Scientist: The target is the recombinase zinc beta ribbon domain-containing protein from an Actinomycetota bacterium: MNRNYMELKLKKLTSHLARLVYGGNYIRGNAVTMKRVCGNPRCRCATQDKKHISLYLCRKQQGKTTMTYVPARLEEDIQKKIANYHRIKDMLEKVSELNYKDLKLSKDTKENV

The starting antibody Fv, numbered sequentially along each chain, is: VH: EVQLVQSGAEVKKPGSSVKVSCKASGGIFSSYAFSWVRQAPGQGLEWMGGIDTYDGSTNYAQKFQGRVTITADESTSTAYMELSSLRSEDTAVYYCARKDFSYGAFDIWGQGTLVTVSS VL: NFMLTQPHSVSESPGKTVTISCTRSSGDNDDFLVYWYQQRPGSAPTTVIYRFNNRASGVPDRFSGSIDSSSNSASLTISGLKTEDEADYYCQSNDLIEDIAVFGGGTKLTVL

The predicted pose of the binder on its target:
Amino acid sequence: MNRNYMELKLKKLTSHLARLVYGGNYIRGNAVTMKRVCGNPRCRCATQDKKHISLYLCRKQQGKTTMTYVPARLEEDIQKKIANYHRIKDMLEKVSELNYKDLKLSKDTKENV
Amino acid sequence: EVQLVQSGAEVKKPGSSVKVSCKASGGIFSSYAFSWVRQAPGQGLEWMGGIDTYDGSTNYAQKFQGRVTITADESTSTAYMELSSLRSEDTAVYYCARKDFSYGAFDIWGQGTLVTVSS
Amino acid sequence: NFMLTQPHSVSESPGKTVTISCTRSSGDNDDFLVYWYQQRPGSAPTTVIYRFNNRASGVPDRFSGSIDSSSNSASLTISGLKTEDEADYYCQSNDLIEDIAVFGGGTKLTVL
């Protein structure tokens, strides 16, 4: 892999990463779905055996796992935030690896000259 | 609940192009990346490329660079793969697959689309 | 980029344990993020294991994954084999530099 190729990949990647970070639209966690019966005896989940499918935000903090209920109206927004957090983590790892390869190339160039 | 439904089987002549669709139903389209993976008869899975619905960015396997174009239409929740300059060795089942960023896996797969390239 | 190598086939009797290997052709002793997929004949693949040792939803606990970073390898282990486990199994990882997904060649599991 040559330096020009790595420079182009790094520019594309850091531009994308900057847009995600600057947007501020991310949250650490995982989406978990659960089937539940609500406490309303007149609801279909209790009367017709049709359980509610509910979204929870699962987070681990200081060794403790928390599950936060996500209302249906917020599901899309929260799933986008979760996805963006993981996109950012993945991109940071790629930036780091590209910079590591650049370090190795700089060492090889000095040794070969 | 979530399904990826692909367009039907196609028979194509060498040198032509094919465009396969993948419609996401029962889920959120804009939170995922979508990939195309093919499988020739009796062979393994081969990743062709993918698209991130966040900004439409694409990545392609080197083998397919210049022949494959992957697009997405958020308004219809549909991803597309177009493969040009078809050869007989392009005969395969073409799968679309959704990438879940929180788990990093291809968590939902389409049913597959058989593309047969013959004279 | 790298290749993922799997044995072409493995077989074992019902009730026994089988291990399917996945070896990465290159990599420094970094985390080997491996995913495992099951494909039954005539069907699309389904996720079994994500991030080397996490079972996907609905996957029985007799399926497990592991890695050995010192040998650039990952393993899928199926204990208490059932005839329904007969399928092709693929490992998959990502090439971070090329930003692509890489699949292993697949392993055909036969349950005798």
């Amino acid at each position: 892999m040559n330096r020009n190729y790595m420079e182009l990949k790094l520019k594309k990647l850091t531009s994308h990463l900057a847009r995600l970070v600057y947007g501020g639209n991310y949250i650490r966690g995982n989406a978990v779905t659960m089937k539940r019966v609500c406490g309303n005896p007149r609801c279909r989940c209790a009367t017709q055996d049709k359980k509610h499918i509910s979204l929870y935000l699962c987070r681990k903090q200081q060794g403790k796992t928390t599950m936060t209920y996500v209302p249906a109206r917020l599901e899309e927004d929260i799933q986008k935030k979760i996805a963006n957090y993981h996109r950012i983590k993945d991109m940071l790892e790629k930036v780091s690896e590209l910079n590591y390869k650049d370090l190795k190339l700089s060492k090889d160039t000095k040794e070969n000259v | 609940e979530v399904q990826l439904v692909q367009s039907g089987a196609e028979v194509k002549k060498p040198g032509s192009s094919v465009k396969v669709s993948c419609k996401a139903s029962g889920g959120i389209f804009s939170s995922y990346a979508f990939s195309w993976v093919r499988q020739a008869p009796g062979q393994g899975l081969e990743w062709m490329g993918g698209i991130d619905t966040y900004d439409g960015s694409t990545n392609y396997a080197q083998k397919f660079q210049g022949r494959v174009t992957i697009t997405a239409d958020e308004s219809t929740s549909t991803a597309y793969m177009e493969l040009s300059s078809l050869r007989s060795e392009d005969t395969a089942v073409y799968y679309c697959a959704r990438k879940d960023f929180s788990y990093g896996a291809f968590d939902i797969w389409g049913q597959g689309t058989l593309v047969t390239v013959s004279s | 980029n790298f290749m993922l190598t799997q044995p072409h086939s493995v077989s074992e009797s019902p009730g026994k344990t089988v291990t399917i290997s996945c070896t990465r052709s290159s990599g420094d002793n970094d985390d080997f993020l491996v995913y495992w997929y099951q494909q039954r004949p005539g069907s699309a693949p389904t996720t079994v294991i994500y991030r080397f040792n996490n079972r996907a939803s609905g996957v029985p606990d007799r399926f497990s994954g592991s890695i050995d970073s010192s040998s650039n390898s990952a393993s899928l282990t199926i204990s208490g084999l059932k005839t329904e486990d007969e399928a092709d199994y693929y490992c998959q990882s990502n090439d971070l530099i090329e930003d692509i997904a890489v699949f292993g060649g697949g392993t055909k599991l036969t349950v005798l």

Colleague: All structures and binding effects here come from computational prediction, with nothing measured at the bench.

Scientist: Is binding lost with VH S102→M / VL I97→L?

Colleague: Yes, predicted binding declines sharply. In the starting design, VH S102 rests against target H86, and VL I97 nestles among target M1, E97, L98 and K101. The variant cannot be placed reliably on the target. Methionine is longer than serine and leucine branches differently from isoleucine, so either could spoil a close fit. The start remains the working design.

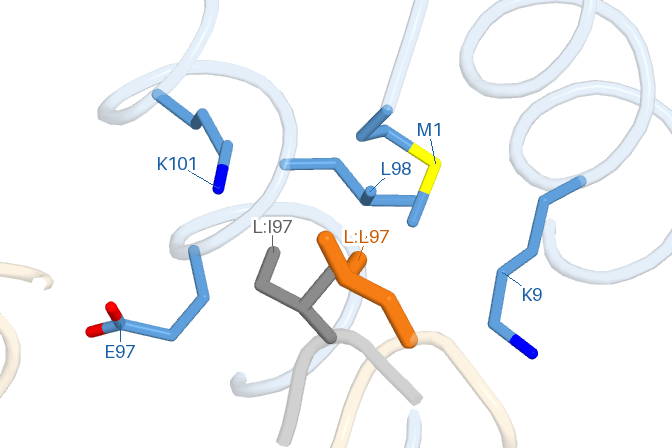
VL I97→L near target M1, E97, L98 and K101, with the old side chain gray, the new one orange and target residues blue. Each close-up shows one of several predicted models, with close polar atoms joined by dashes; a bond that most other predictions lack is treated as absent in the text.

Scientist: True or false: VH S31→D / VH Y54→F would boost affinity.

Colleague: False; modelled affinity goes far down. VH S31 only grazes target Q79, K80, A83 and R87, while VH Y54 lies against target H16, L20 and R87. The edits add a negative charge and remove a hydroxyl, but no dependable complex emerges to show which matters. Neither is kept.

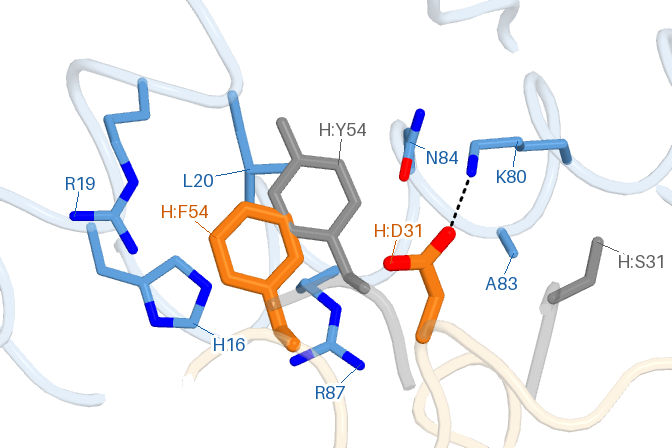
VH S31→D / VH Y54→F with target H16, L20, K80, A83 and R87.

Scientist: Which binds more tightly, the VH D55→F variant or the working design?

Colleague: The variant, by prediction. In CDR-H2, the aspartate touches target H16 and hydrogen-bonds to it. Phenylalanine gives up that bond but spreads across target H16, R19, L20 and M91, which suggests that this partly greasy helical surface prefers a hydrophobic partner. A salt bridge also appears between VL D28 and target K101. This becomes the working design.

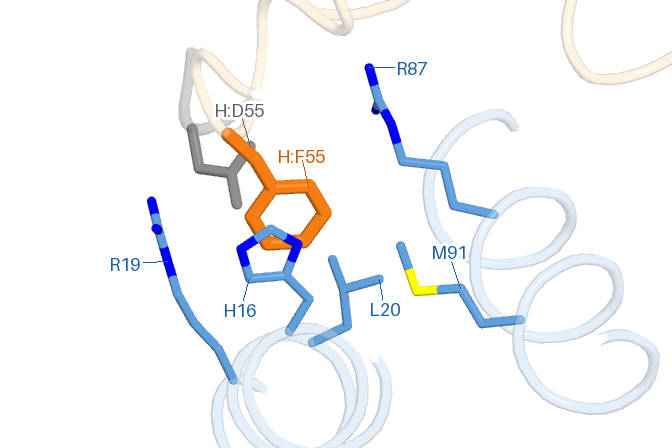
VH D55→F with target H16, R19, L20 and M91.

Scientist: Is binding lost with VH D52→Y?

Colleague: Yes, it is predicted to fall steeply. VH D52, also in CDR-H2, forms a salt bridge with target R87, and with tyrosine the binding arrangement becomes uncertain. A bulky, neutral ring cannot supply that charge pairing and may also crowd the site. The aspartate stays.

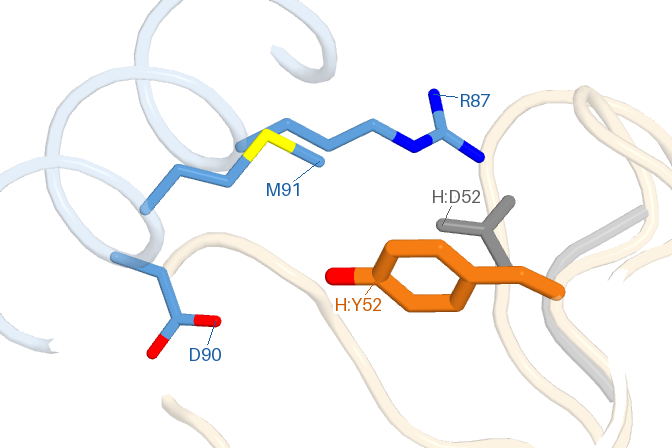
VH D52→Y, overlaid on the earlier design's pose, with target R87, D90 and M91.

Scientist: True or false: VH S31→Y / VH D52→W / VH Y54→W would raise affinity.

Colleague: False; expected affinity drops a long way. Three large aromatics replace the lightly touching serine, the aspartate paired with target R87, and the tyrosine lying on target L20 and R87. Their contacts cannot be assigned with confidence. Losing the salt bridge is a plausible cause, though the added bulk may contribute, and the variant is set aside.

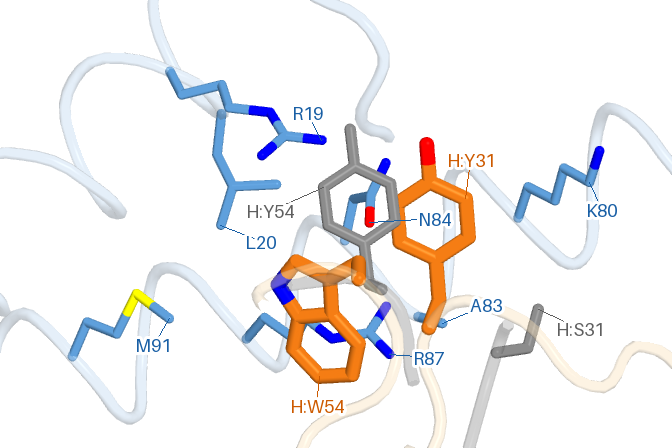
VH S31→Y / VH Y54→W, overlaid on the earlier design's pose, with target L20, K80, A83 and R87.

Scientist: Compare VH S31→I / VH Y54→E / VH S57→T with the working design: which binds more tightly?

Colleague: The variant is predicted to. In CDR-H1, isoleucine settles against target Q79, K80 and A83, which serine only brushed. VH E54 loses the tyrosine's contact with target L20, stays against R87 and adds a salt bridge to K80. VH T57, like the serine before it, hardly reaches target H16. Fuller packing and an acid beside basic residues could both help, but their effects are not separated. All three edits carry forward.

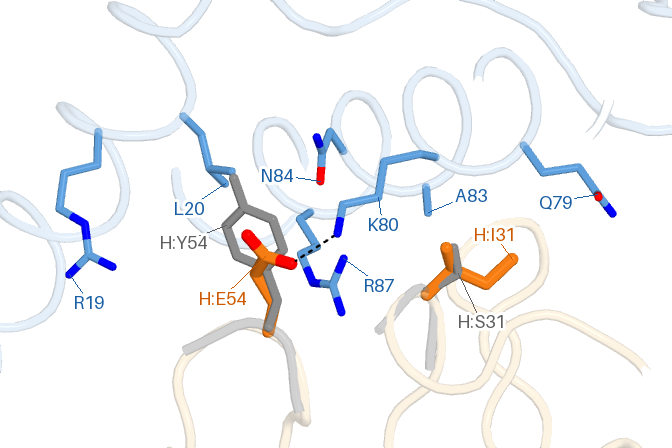
VH S31→I / VH Y54→E with target Q79, K80, A83 and R87.

Scientist: Is binding lost with VH D52→Y / VH S102→N / VL I97→Q?

Colleague: Yes, computed binding is much weaker. The edits remove the charge paired with target R87, alter the residue against target H86, and put a polar amide where isoleucine meets target M1, E97, L98 and K101. The variant has no trustworthy placement and is dropped. VH D52→Y was already damaging alone, so this says little about the other two edits.

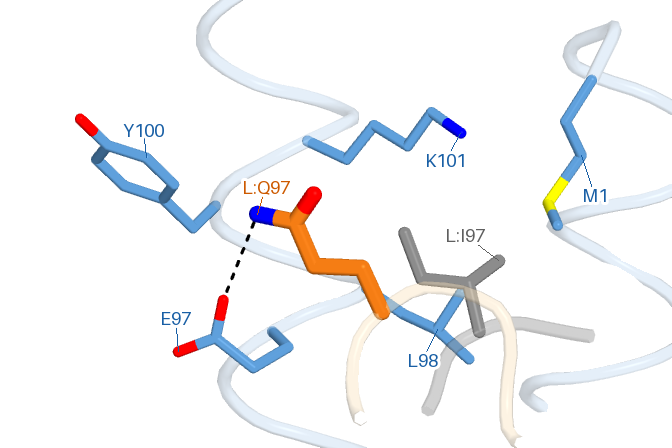
VL I97→Q with target M1, E97, L98 and K101.

Scientist: True or false: VH Y32→T would improve affinity.

Colleague: False; predicted affinity falls heavily. This CDR-H1 tyrosine only skims target R87, and threonine makes no consistent contact. Elsewhere, VH I31 loses its packing against target Q79 while VH F55 gains contact with target R87. Those shifts hardly explain so large a loss. The ring may support the binder's own loops, and it stays.

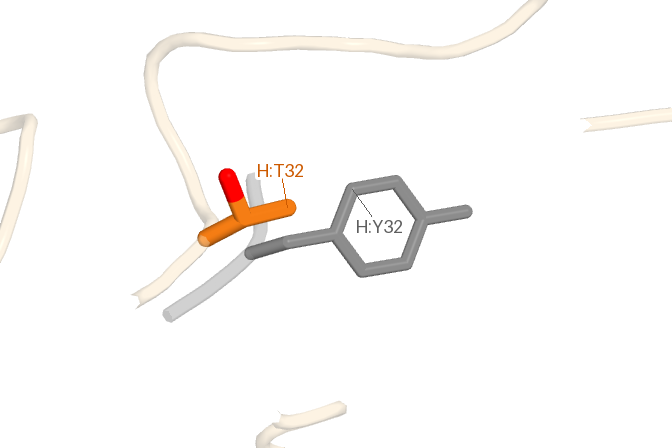
VH Y32→T, with no target residue near enough to draw.

Scientist: Which holds the target more tightly, VH D52→W / VH F101→E or the working design?

Colleague: The working design, by a wide predicted margin. Both original residues engage target R87, VH D52 through its charge and VH F101, in CDR-H3, through packing. The variant yields no convincing complex, so a new acid at VH 101 apparently does not make up for the one removed. The cost of losing the phenylalanine itself remains unknown.

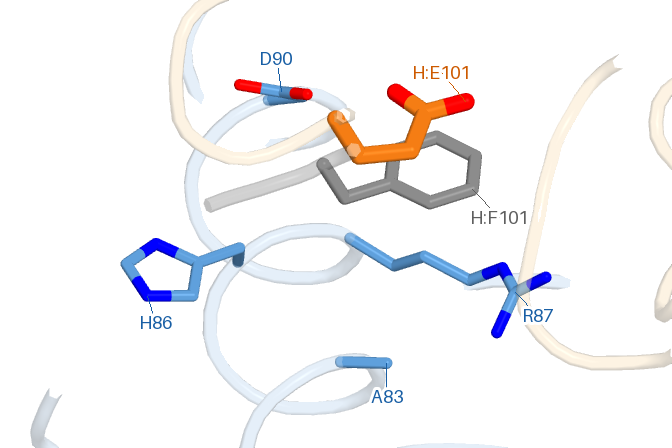
VH F101→E, overlaid on the earlier design's pose, with target A83, H86, R87 and D90.

Scientist: Is binding lost with VH S30→Q / VH S102→Y?

Colleague: Yes, modelled binding declines greatly. VH S30 makes only glancing contact with target K80 and R87, whereas glutamine hydrogen-bonds to target E76 and has a backbone hydrogen bond with R87. VH Y102 keeps the serine's contact with target H86 and also reaches N30. These added contacts leave the loss unexplained, and neither edit is retained.

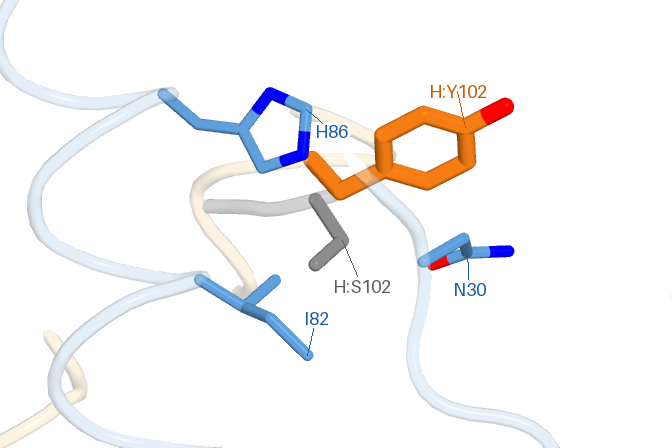
VH S102→Y with target N30, I82 and H86.

Scientist: True or false: VH Y32→F would boost affinity.

Colleague: False; expected affinity stays about level. Phenylalanine skims target R87 just as tyrosine does. Set beside the threonine variant, this suggests that the ring matters and its hydroxyl is dispensable. The working design keeps tyrosine.

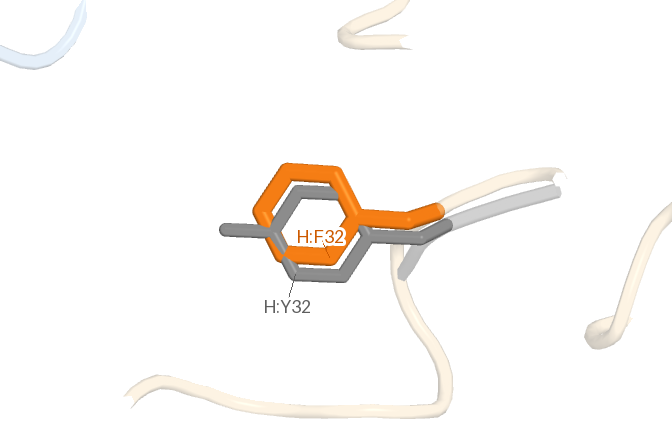
VH Y32→F, with no target residue close enough to show.

Scientist: Compare VH F55→L with the working design: which binds more tightly?

Colleague: Neither; their predictions look equivalent. Leucine holds on to target L20 and M91 but gives up the ring's contacts with H16 and R19, while VH T57 now leans on target H16. A smaller hydrophobic side chain seems sufficient here. Phenylalanine stays in the working design.

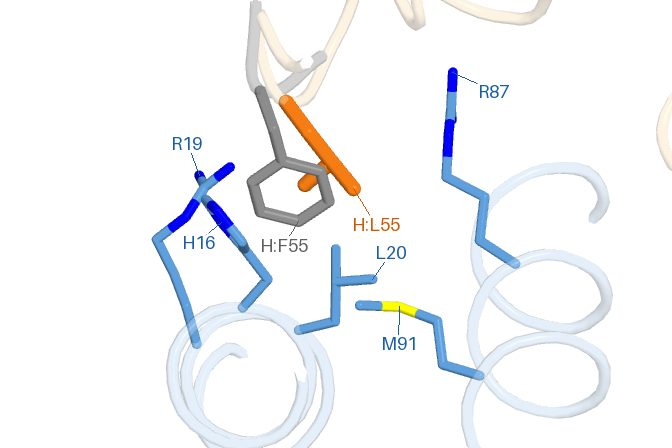
VH F55→L with target H16, R19, L20 and M91.

Scientist: Is binding lost with VH F55→I / VH T57→S?

Colleague: No, it is predicted to strengthen. Isoleucine covers target H16 and L20, without the ring's reach to R19 and M91. The restored VH S57 sits against target H16, which threonine only grazed. VH D52 adds packing to its salt bridge with target R87, while VL I97 loses a backbone hydrogen bond with target K9. The smaller pair may let CDR-H2 seat more snugly, though neither edit can be credited alone. Both carry forward.

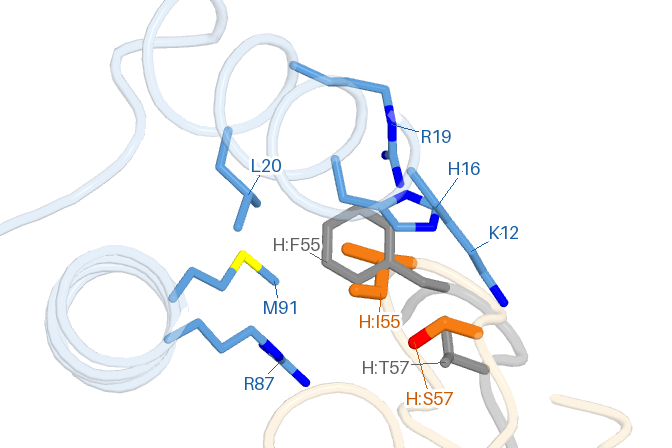
VH F55→I / VH T57→S with target K12, H16, R19, L20 and M91.

Scientist: True or false: VH D52→E / VH S102→N would increase affinity.

Colleague: False; computed affinity goes down markedly. Glutamate preserves both the packing and the salt bridge with target R87. Asparagine keeps the hydrogen bond that serine now makes to target H86 but loses the packing. Further off, VL E98 and VL D99 lose their packing against target M1 and K94, respectively. One or both longer side chains may nudge the whole Fv out of position. Neither edit is kept.

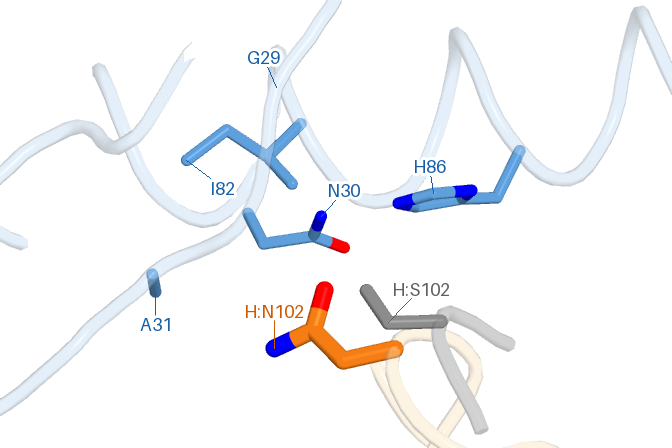
VH S102→N with target N30, I82 and H86.

Scientist: Which design ranks highest overall?

Colleague: The one that differs from the start by VH S31→I / VH Y54→E / VH D55→I, and it is predicted to bind far better than the start. Its sequence is: VH: EVQLVQSGAEVKKPGSSVKVSCKASGGIFSIYAFSWVRQAPGQGLEWMGGIDTEIGSTNYAQKFQGRVTITADESTSTAYMELSSLRSEDTAVYYCARKDFSYGAFDIWGQGTLVTVSS VL: NFMLTQPHSVSESPGKTVTISCTRSSGDNDDFLVYWYQQRPGSAPTTVIYRFNNRASGVPDRFSGSIDSSSNSASLTISGLKTEDEADYYCQSNDLIEDIAVFGGGTKLTVL

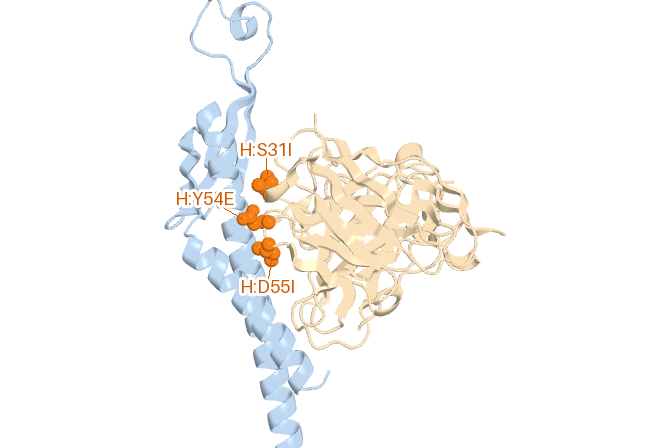
The whole final complex, with the target pale blue, the binder pale orange and side chains that differ from the start as orange spheres.

Scientist: What does this target want from a binder?

Colleague: The predictions favor surrounding target R87 with VH D52, E54 and F101, with the aspartate supplying the salt bridge. They favor a hydrophobic side chain at VH 55 against target L20, best as isoleucine with VH S57 sharing target H16. In the top design, VH I28 and I31 cover the target helix from E76 to A83, and a small serine at VH 102 meets target H86. VH 32 appears to need an aromatic ring.

On the light chain, the modelled interface uses hydrophobic VL L96 against target K94 and E97, and VL I97 against target M1, E97, L98 and K101. The acids VL E98 and D99 pair with target Y5 and K94, respectively, though none of these VL positions is varied alone.

The predictions argue against putting an aromatic at VH 52 or removing the ring at VH 32. Enlarging VH S102 or replacing VL I97 also looks risky, although that evidence comes only from combined edits.